# Side-chain replacements in a minibinder against a phasin domain-containing protein

Target, phasin domain-containing protein: MATRKTEDAFSLSFDPTKFADSFREFAEKGAAQSKEAYAKMKTATEEAAKTVEATVESAQSGTVELGLKAIDALRTNAESSLSHMEALLGVRSLSELVELQTAFIRKQAELAVEQAKTMQEATRKVAENVAKPGKDAAEKAMSSLKKG

Starting binder: SLILLIMYIDLGNQFQNNEQIYHIIRSVLSNFPNPGDDNKGLLEELDKLYEKIKKRFGEIFEELLEKMEEE

Co-folded model of the target and the binder:
Amino acid sequence: MATRKTEDAFSLSFDPTKFADSFREFAEKGAAQSKEAYAKMKTATEEAAKTVEATVESAQSGTVELGLKAIDALRTNAESSLSHMEALLGVRSLSELVELQTAFIRKQAELAVEQAKTMQEATRKVAENVAKPGKDAAEKAMSSLKKG
Amino acid sequence: SLILLIMYIDLGNQFQNNEQIYHIIRSVLSNFPNPGDDNKGLLEELDKLYEKIKKRFGEIFEELLEKMEEE
């Protein structure tokens, strides 16, 4: 009797079947958004890394600044992930969980785009430093020809 | 509970994502041509940061396990 009453009250305020259907629907949308955001983040990170590799190989020397920028990108991503997980430890409802997940996915996508821009700018600076000595040498050679 | 299980899965996914980023960066830094002592220092800083990251993820896993035991 008491067990049946408890189940009935629970059913009125919490329908397991309706909850499961709603959760699946929301998880499918969240998974799709997460998949797209994750793919965008992965693509941006891989392209930035490839650009750094090509530039460093071309320069025949590494740059400490470029390496520090890459390490900072890992630090920032890890801090974002850990901060998100710390917030999740305080979640008391599925609604709060979904809200935090949605905000985190958006933040991660924005962060990935910003980090790709930063890596490309840092790579451009390295490329300019390599090209600058060659430009200076060409200018000196041109000057010598005019004098001669 | 379902919420805790979802948190556990998400935590695993976040750890894996950061591990992948670490490996990409390590590969890039390891392939610096004609590296001086600076490249060795960068790899050491990267590995030191990643050990700290792994430790922090581990602490969150422990806290999550404690919450699961309370339920």

All structures and binding outcomes here were computed predictions, with no experiment behind them.

## Design 1: P33F and L42M

Together, P33F and L42M were predicted to be harmless but no improvement. In the binder's loop, F33 touched target T63, whereas P33 had touched V56 and Q60. On helix 2, M42 kept leucine's contacts with target V64, G67 and L68, suggesting that either nonpolar chain suited this patch. Neither replacement was kept.

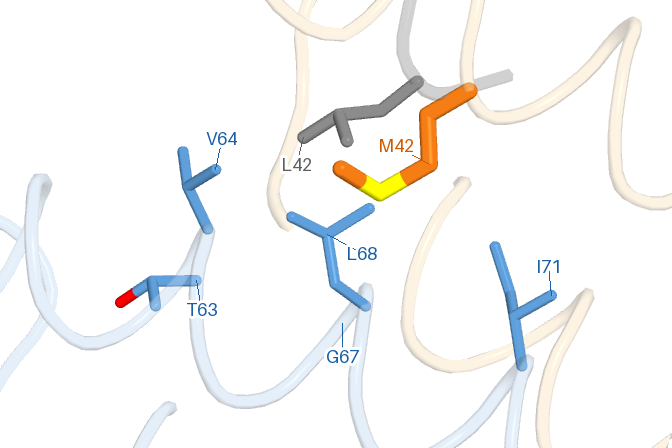
L42M beside target V64, G67 and L68, with the old side chain gray, the new one orange and target residues blue. In every panel, a dashed line is a polar contact in that particular model; the text follows the consensus of the predictions, so the two can differ.

## Design 2: L49W and K67L

The calculation strongly disfavored the helix 2 pair L49W and K67L, which was dropped. W49 retained target L74 and R75 and reached A78, while L67 only grazed target L89, against which lysine had rested. The binder shifted, losing contacts with target F23, A49 and G67. Tryptophan's bulk may have displaced it, but neither replacement was tested alone.

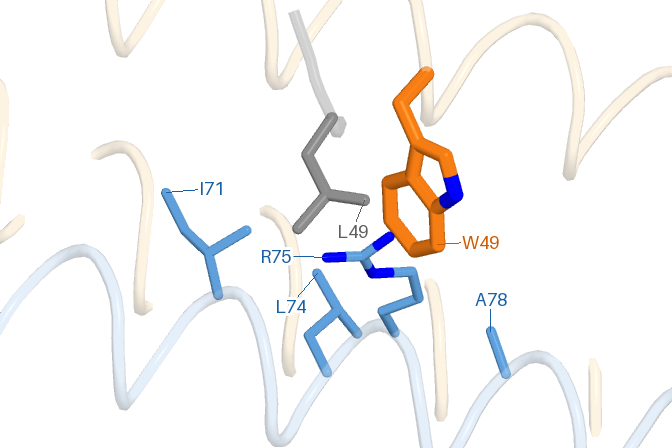
L49W with target I71, L74, R75 and A78.

## Design 3: L46K

L46K made the binder far less likely to bind, by the model, and was discarded. On helix 2, L46 had rested against target I71. The variant could not be placed reliably, so its contacts were unknown. A plausible cause was the cost of burying a charge in a nonpolar site.

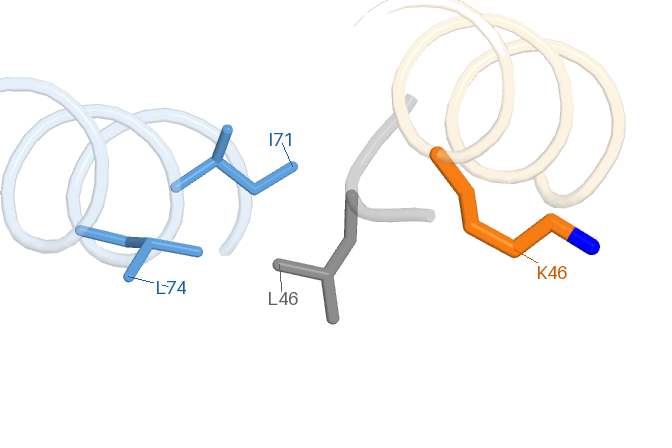
L46K laid onto the earlier design's pose, near target I71 and L74.

## Design 4: D38E

D38E was predicted to be helpful and entered the parent sequence. Both acidic side chains, early in helix 2, touched target V64, and binder F32 lost its contact with target V56. Glutamate's extra methylene may have fitted the valine better, though the contacts did not explain the gain.

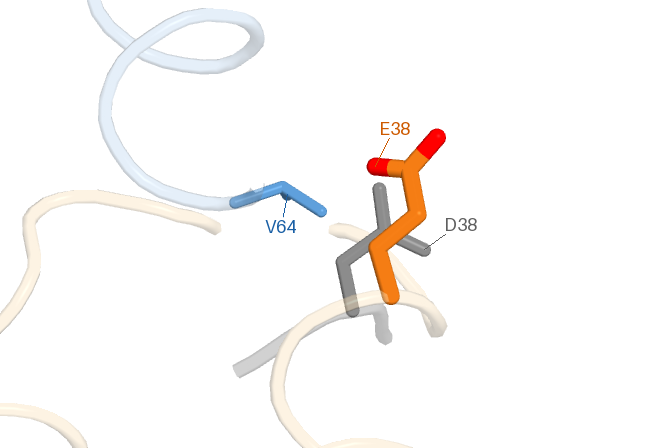
D38E next to target V64.

## Design 5: G36S and N39I

The calculation favored G36S with N39I, and both joined E38 in the parent sequence. Neither original residue had held a steady target contact. In the loop, S36 now hydrogen-bonded to target Q60 through both backbone and side chain, while I39 on helix 2 lay against target T63 and V64.

Binder F32 also gained target A59 and Q60, and binder I25 gained target I71, although binder Y22 lost target L74. A hydroxyl suits glutamine's amide, and a branched hydrocarbon suits the methyl groups of threonine and valine, so either replacement or both could have contributed.

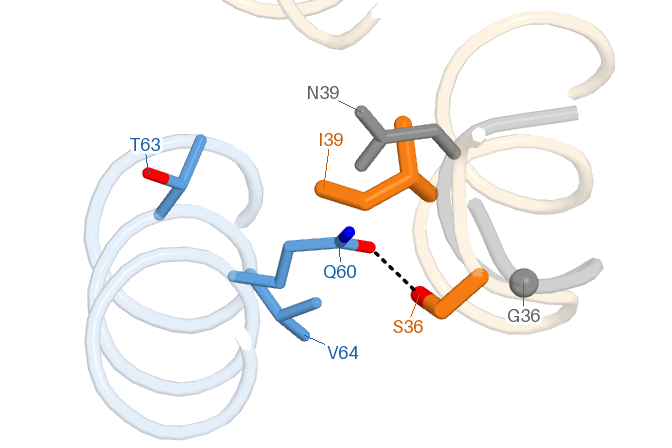
G36S and N39I with target Q60, T63 and V64.

## Design 6: M7I

M7I was neutral in the calculation and was not adopted. Isoleucine preserved this helix 1 position's contact with target L88, as might be expected of another nonpolar residue. Elsewhere, gains accompanied losses, with binder I39 trading target T63 and V64 for Q60.

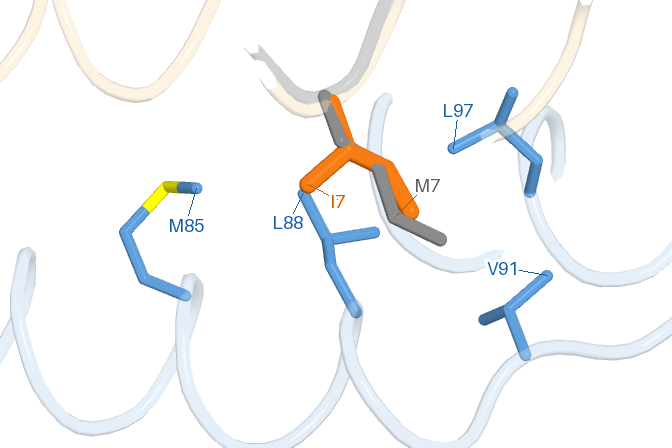
M7I among target M85, L88, V91 and L97.

## Design 7: I21Q

With I21Q, the binder was about as likely to bind, by the model, and the parent sequence stayed. On helix 1, Q21 still touched target L74, and its amide added a hydrogen bond to target N77. That gain may have been offset as binder N18 lost its hydrogen bonds to target A78 and S81, and binder I25 lost target I71.

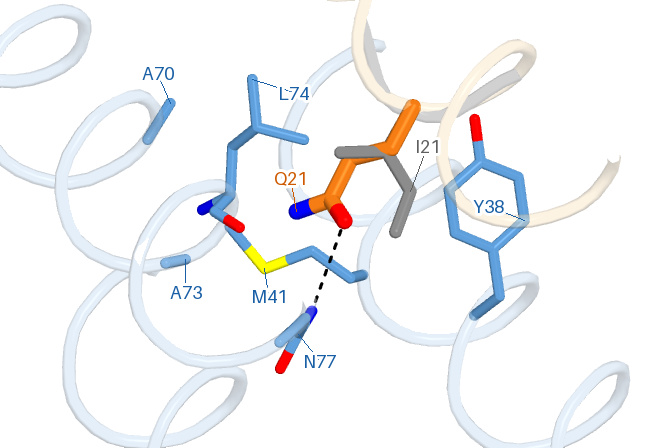
I21Q near target L74 and N77, with the old binder laid onto the new pose.

## Design 8: I6F and L64Y

The pair I6F and L64Y was neither favored nor disfavored by the calculation, and was set aside. F6 on helix 1 kept target L97 and added Q101. Y64 on helix 2 kept target L89 and added M85, including a hydrogen bond to its backbone. There appeared to be room for aromatic rings, but the extra contacts brought no predicted benefit.

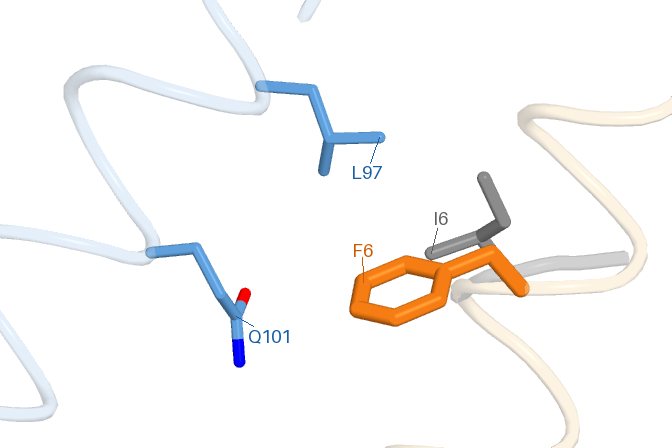
I6F beside target L97 and Q101.

## Design 9: D10E

D10E was predicted to be harmless, with no gain to carry forward. On helix 1, D10 had hydrogen-bonded to target H84 and Q101 and touched M85. The longer E10 lost the H84 bond, kept the other partners and reached target L88. The histidine bond thus seemed dispensable, at least with glutamate here.

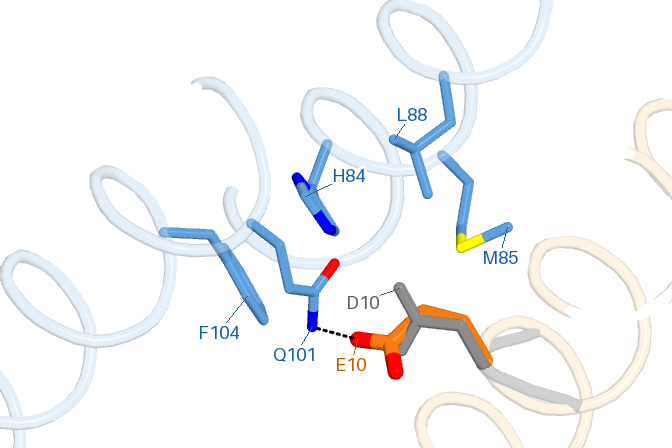
D10E with target H84, M85, L88 and Q101.

## Design 10: I21Q and E69R

Combining I21Q with E69R made no appreciable difference to predicted binding, and neither was retained. Q21 again kept target L74 and hydrogen-bonded to N77. Binder position 69, late in helix 2, had no steady target contact with either charge, which probably explained the tolerance of its reversal.

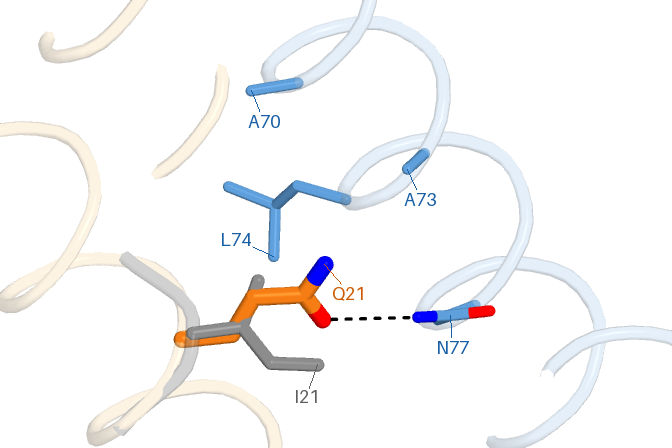
I21Q with target A70, A73, L74 and N77.

## Design 11: I60L

The calculation was indifferent to I60L, so isoleucine stayed. On helix 2, I60 had spanned target L82, M85 and E86, whereas the differently branched leucine met only L82. That narrower nonpolar contact apparently sufficed.

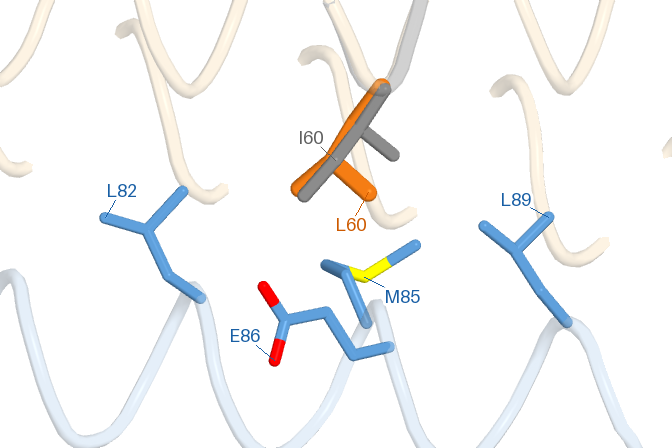
I60L near target L82, M85, E86 and L89.

## Design 12: V28A

V28A was predicted to be harmless and was left out of the parent sequence. By this stage, V28 on helix 1 only brushed target T63, and the smaller alanine had no steady contact. There was probably little to lose by trimming it.

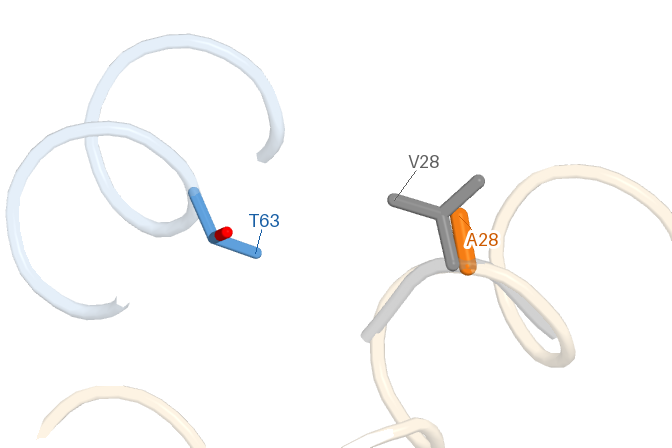
V28A near target T63.

## Design 13: I3N

By the model, I3N left the binder no more or less likely to bind, and it was not kept. Near the start of helix 1, I3 had leaned on target S93, while N3 merely skimmed S93, L94 and L97. Tolerance of a polar residue suggested that this edge of the interface contributed little.

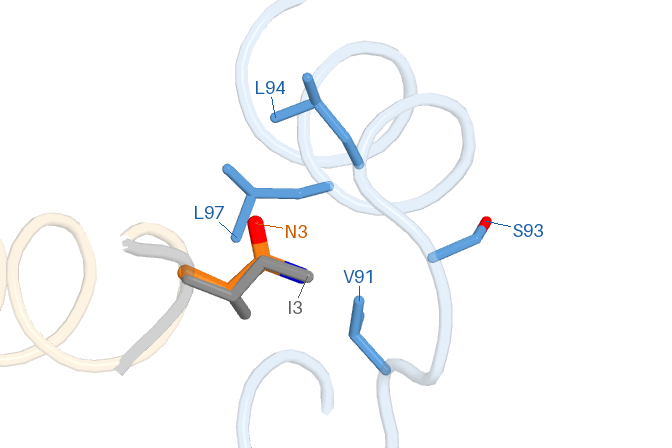
I3N with target V91, S93, L94 and L97.

## Design 14: I21P

I21P came out neutral in the calculation, leaving the parent sequence unchanged. Proline kept only a faint contact with target L74, and binder I25 and F32 lost target I71 and A59, respectively. Proline usually strains a helix, and the contacts did not explain why it was tolerated here.

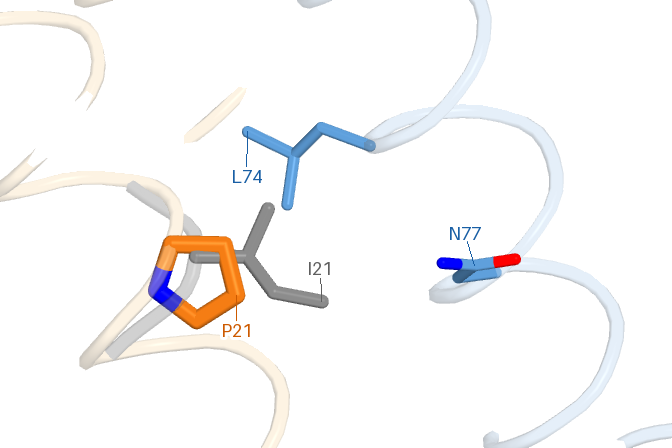
I21P beside target L74 and N77.

## Design 15: I25M

I25M was predicted to be harmful and was rejected. From helix 1, I25 had bridged target A70, I71 and L74, but methionine touched only A70. Compact, branched isoleucine seemed to fill this nonpolar patch better than a flexible, unbranched chain. Neutral designs had also lost the I71 contact, so that loss alone was an unlikely cause.

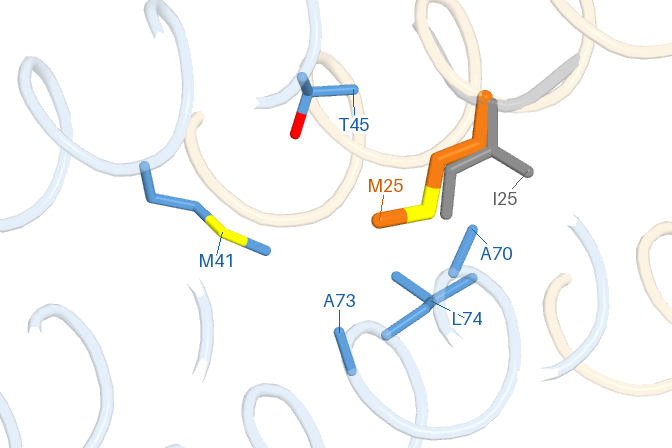
I25M near target A70, A73 and L74, with the old binder laid onto the new pose.

## Design 16: D10N and I60R

The calculation disfavored D10N with I60R, and both were dropped. N10 kept the hydrogen bond to target Q101 but lost H84 and M85. R60 gave up nonpolar contact with target L82 and M85 and formed a salt bridge with E86, while binder R56 lost its own bridge to that residue. The pair may therefore have sacrificed packing merely to relocate a salt bridge, although the two effects could not be separated.

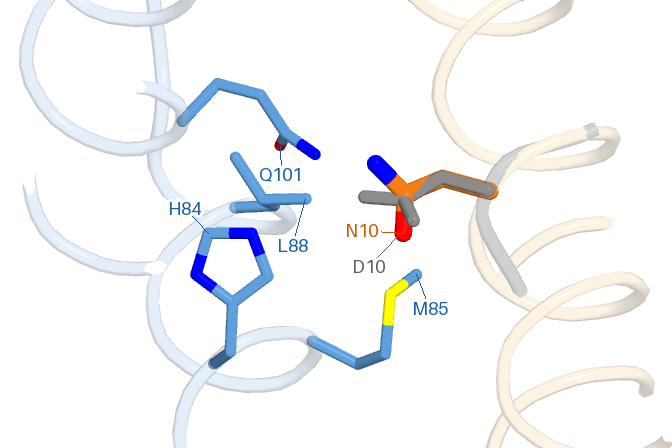
D10N with target H84, M85, L88 and Q101.

## Design 17: P35T

P35T left the binder less likely to bind, by the model, so proline stayed. In the loop, P35 had scarcely reached target Q60, and threonine held no steady contact. The pose nevertheless shifted: on helix 1, I3, I6 and D10 lost target S93, L97 and H84, respectively, while binder L4 and M7 gained contacts. Proline's rigid ring may have mattered by shaping the loop that positioned the helices.

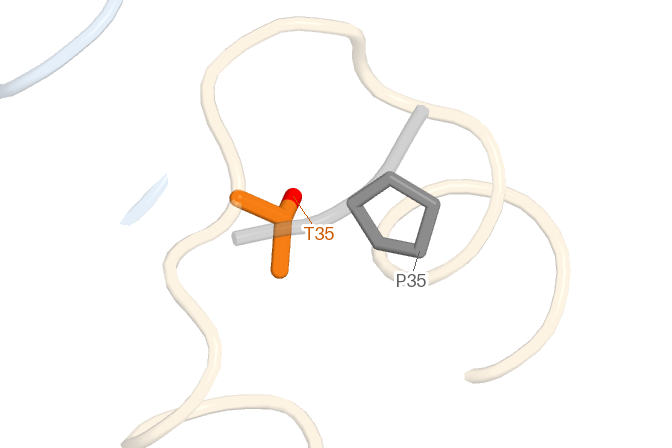
P35T with the old binder laid onto the new pose and no target residue close enough to draw.

## Design 18: I39S and L42Y

Together, I39S and L42Y were predicted to be harmful, and neither was adopted. On helix 2, the small, polar S39 lost target T63 and V64. Y42 kept target V64, L68 and I71 but lost G67, and binder I25 and F32 also shed contacts. Lost nonpolar surface, a poorly fitting ring or both could have been responsible.

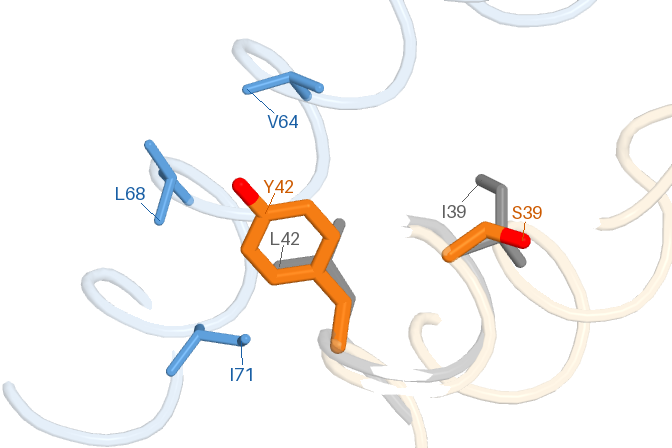
I39S and L42Y near target V64, L68 and I71, with the old binder laid onto the new pose.

## Final sequence: G36S, D38E and N39I

Design 5 was the best overall. It was favored over the starting binder, and its interface was predicted with confidence.

Final binder: SLILLIMYIDLGNQFQNNEQIYHIIRSVLSNFPNPSDEIKGLLEELDKLYEKIKKRFGEIFEELLEKMEEE

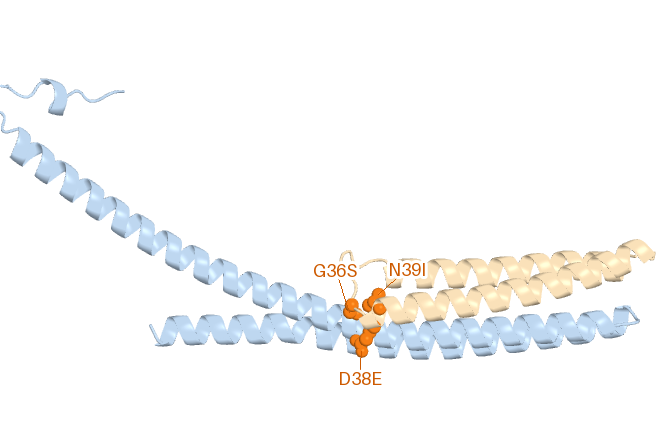
The final complex, with the target pale blue, the binder pale orange and the side chains changed by G36S, D38E and N39I as orange spheres.

## What the predictions favored

The predictions favored nonpolar side chains along the target's helical face from T63 to L89. Binder I25, L42 and L46 surrounded target I71, binder L49 and I53 met target L74, and binder F57, I60 and L64 continued toward target L82 and L89. Polar contacts accompanied them: binder D10, Q14 and N18 supplied hydrogen bonds, while E45 formed a salt bridge with target R75, and binder R56 with target E79 and E86. Many of these positions were never varied.

The predicted gains came where the binder's loop entered helix 2, facing target Q60, T63 and V64. There the calculation preferred glutamate at 38 and the combination of a hydrogen-bonding serine at 36 with a nonpolar isoleucine at 39. Binder positions 3, 7, 21 and 28 tolerated the replacements tried, and extra contacts did not reliably help.

The predictions argued most strongly against lysine at 46 and against L49W with K67L. They also favored keeping branched isoleucine at 25 and rigid proline at 35, and avoiding the pairs D10N with I60R and I39S with L42Y, each of which gave up nonpolar contact with the target.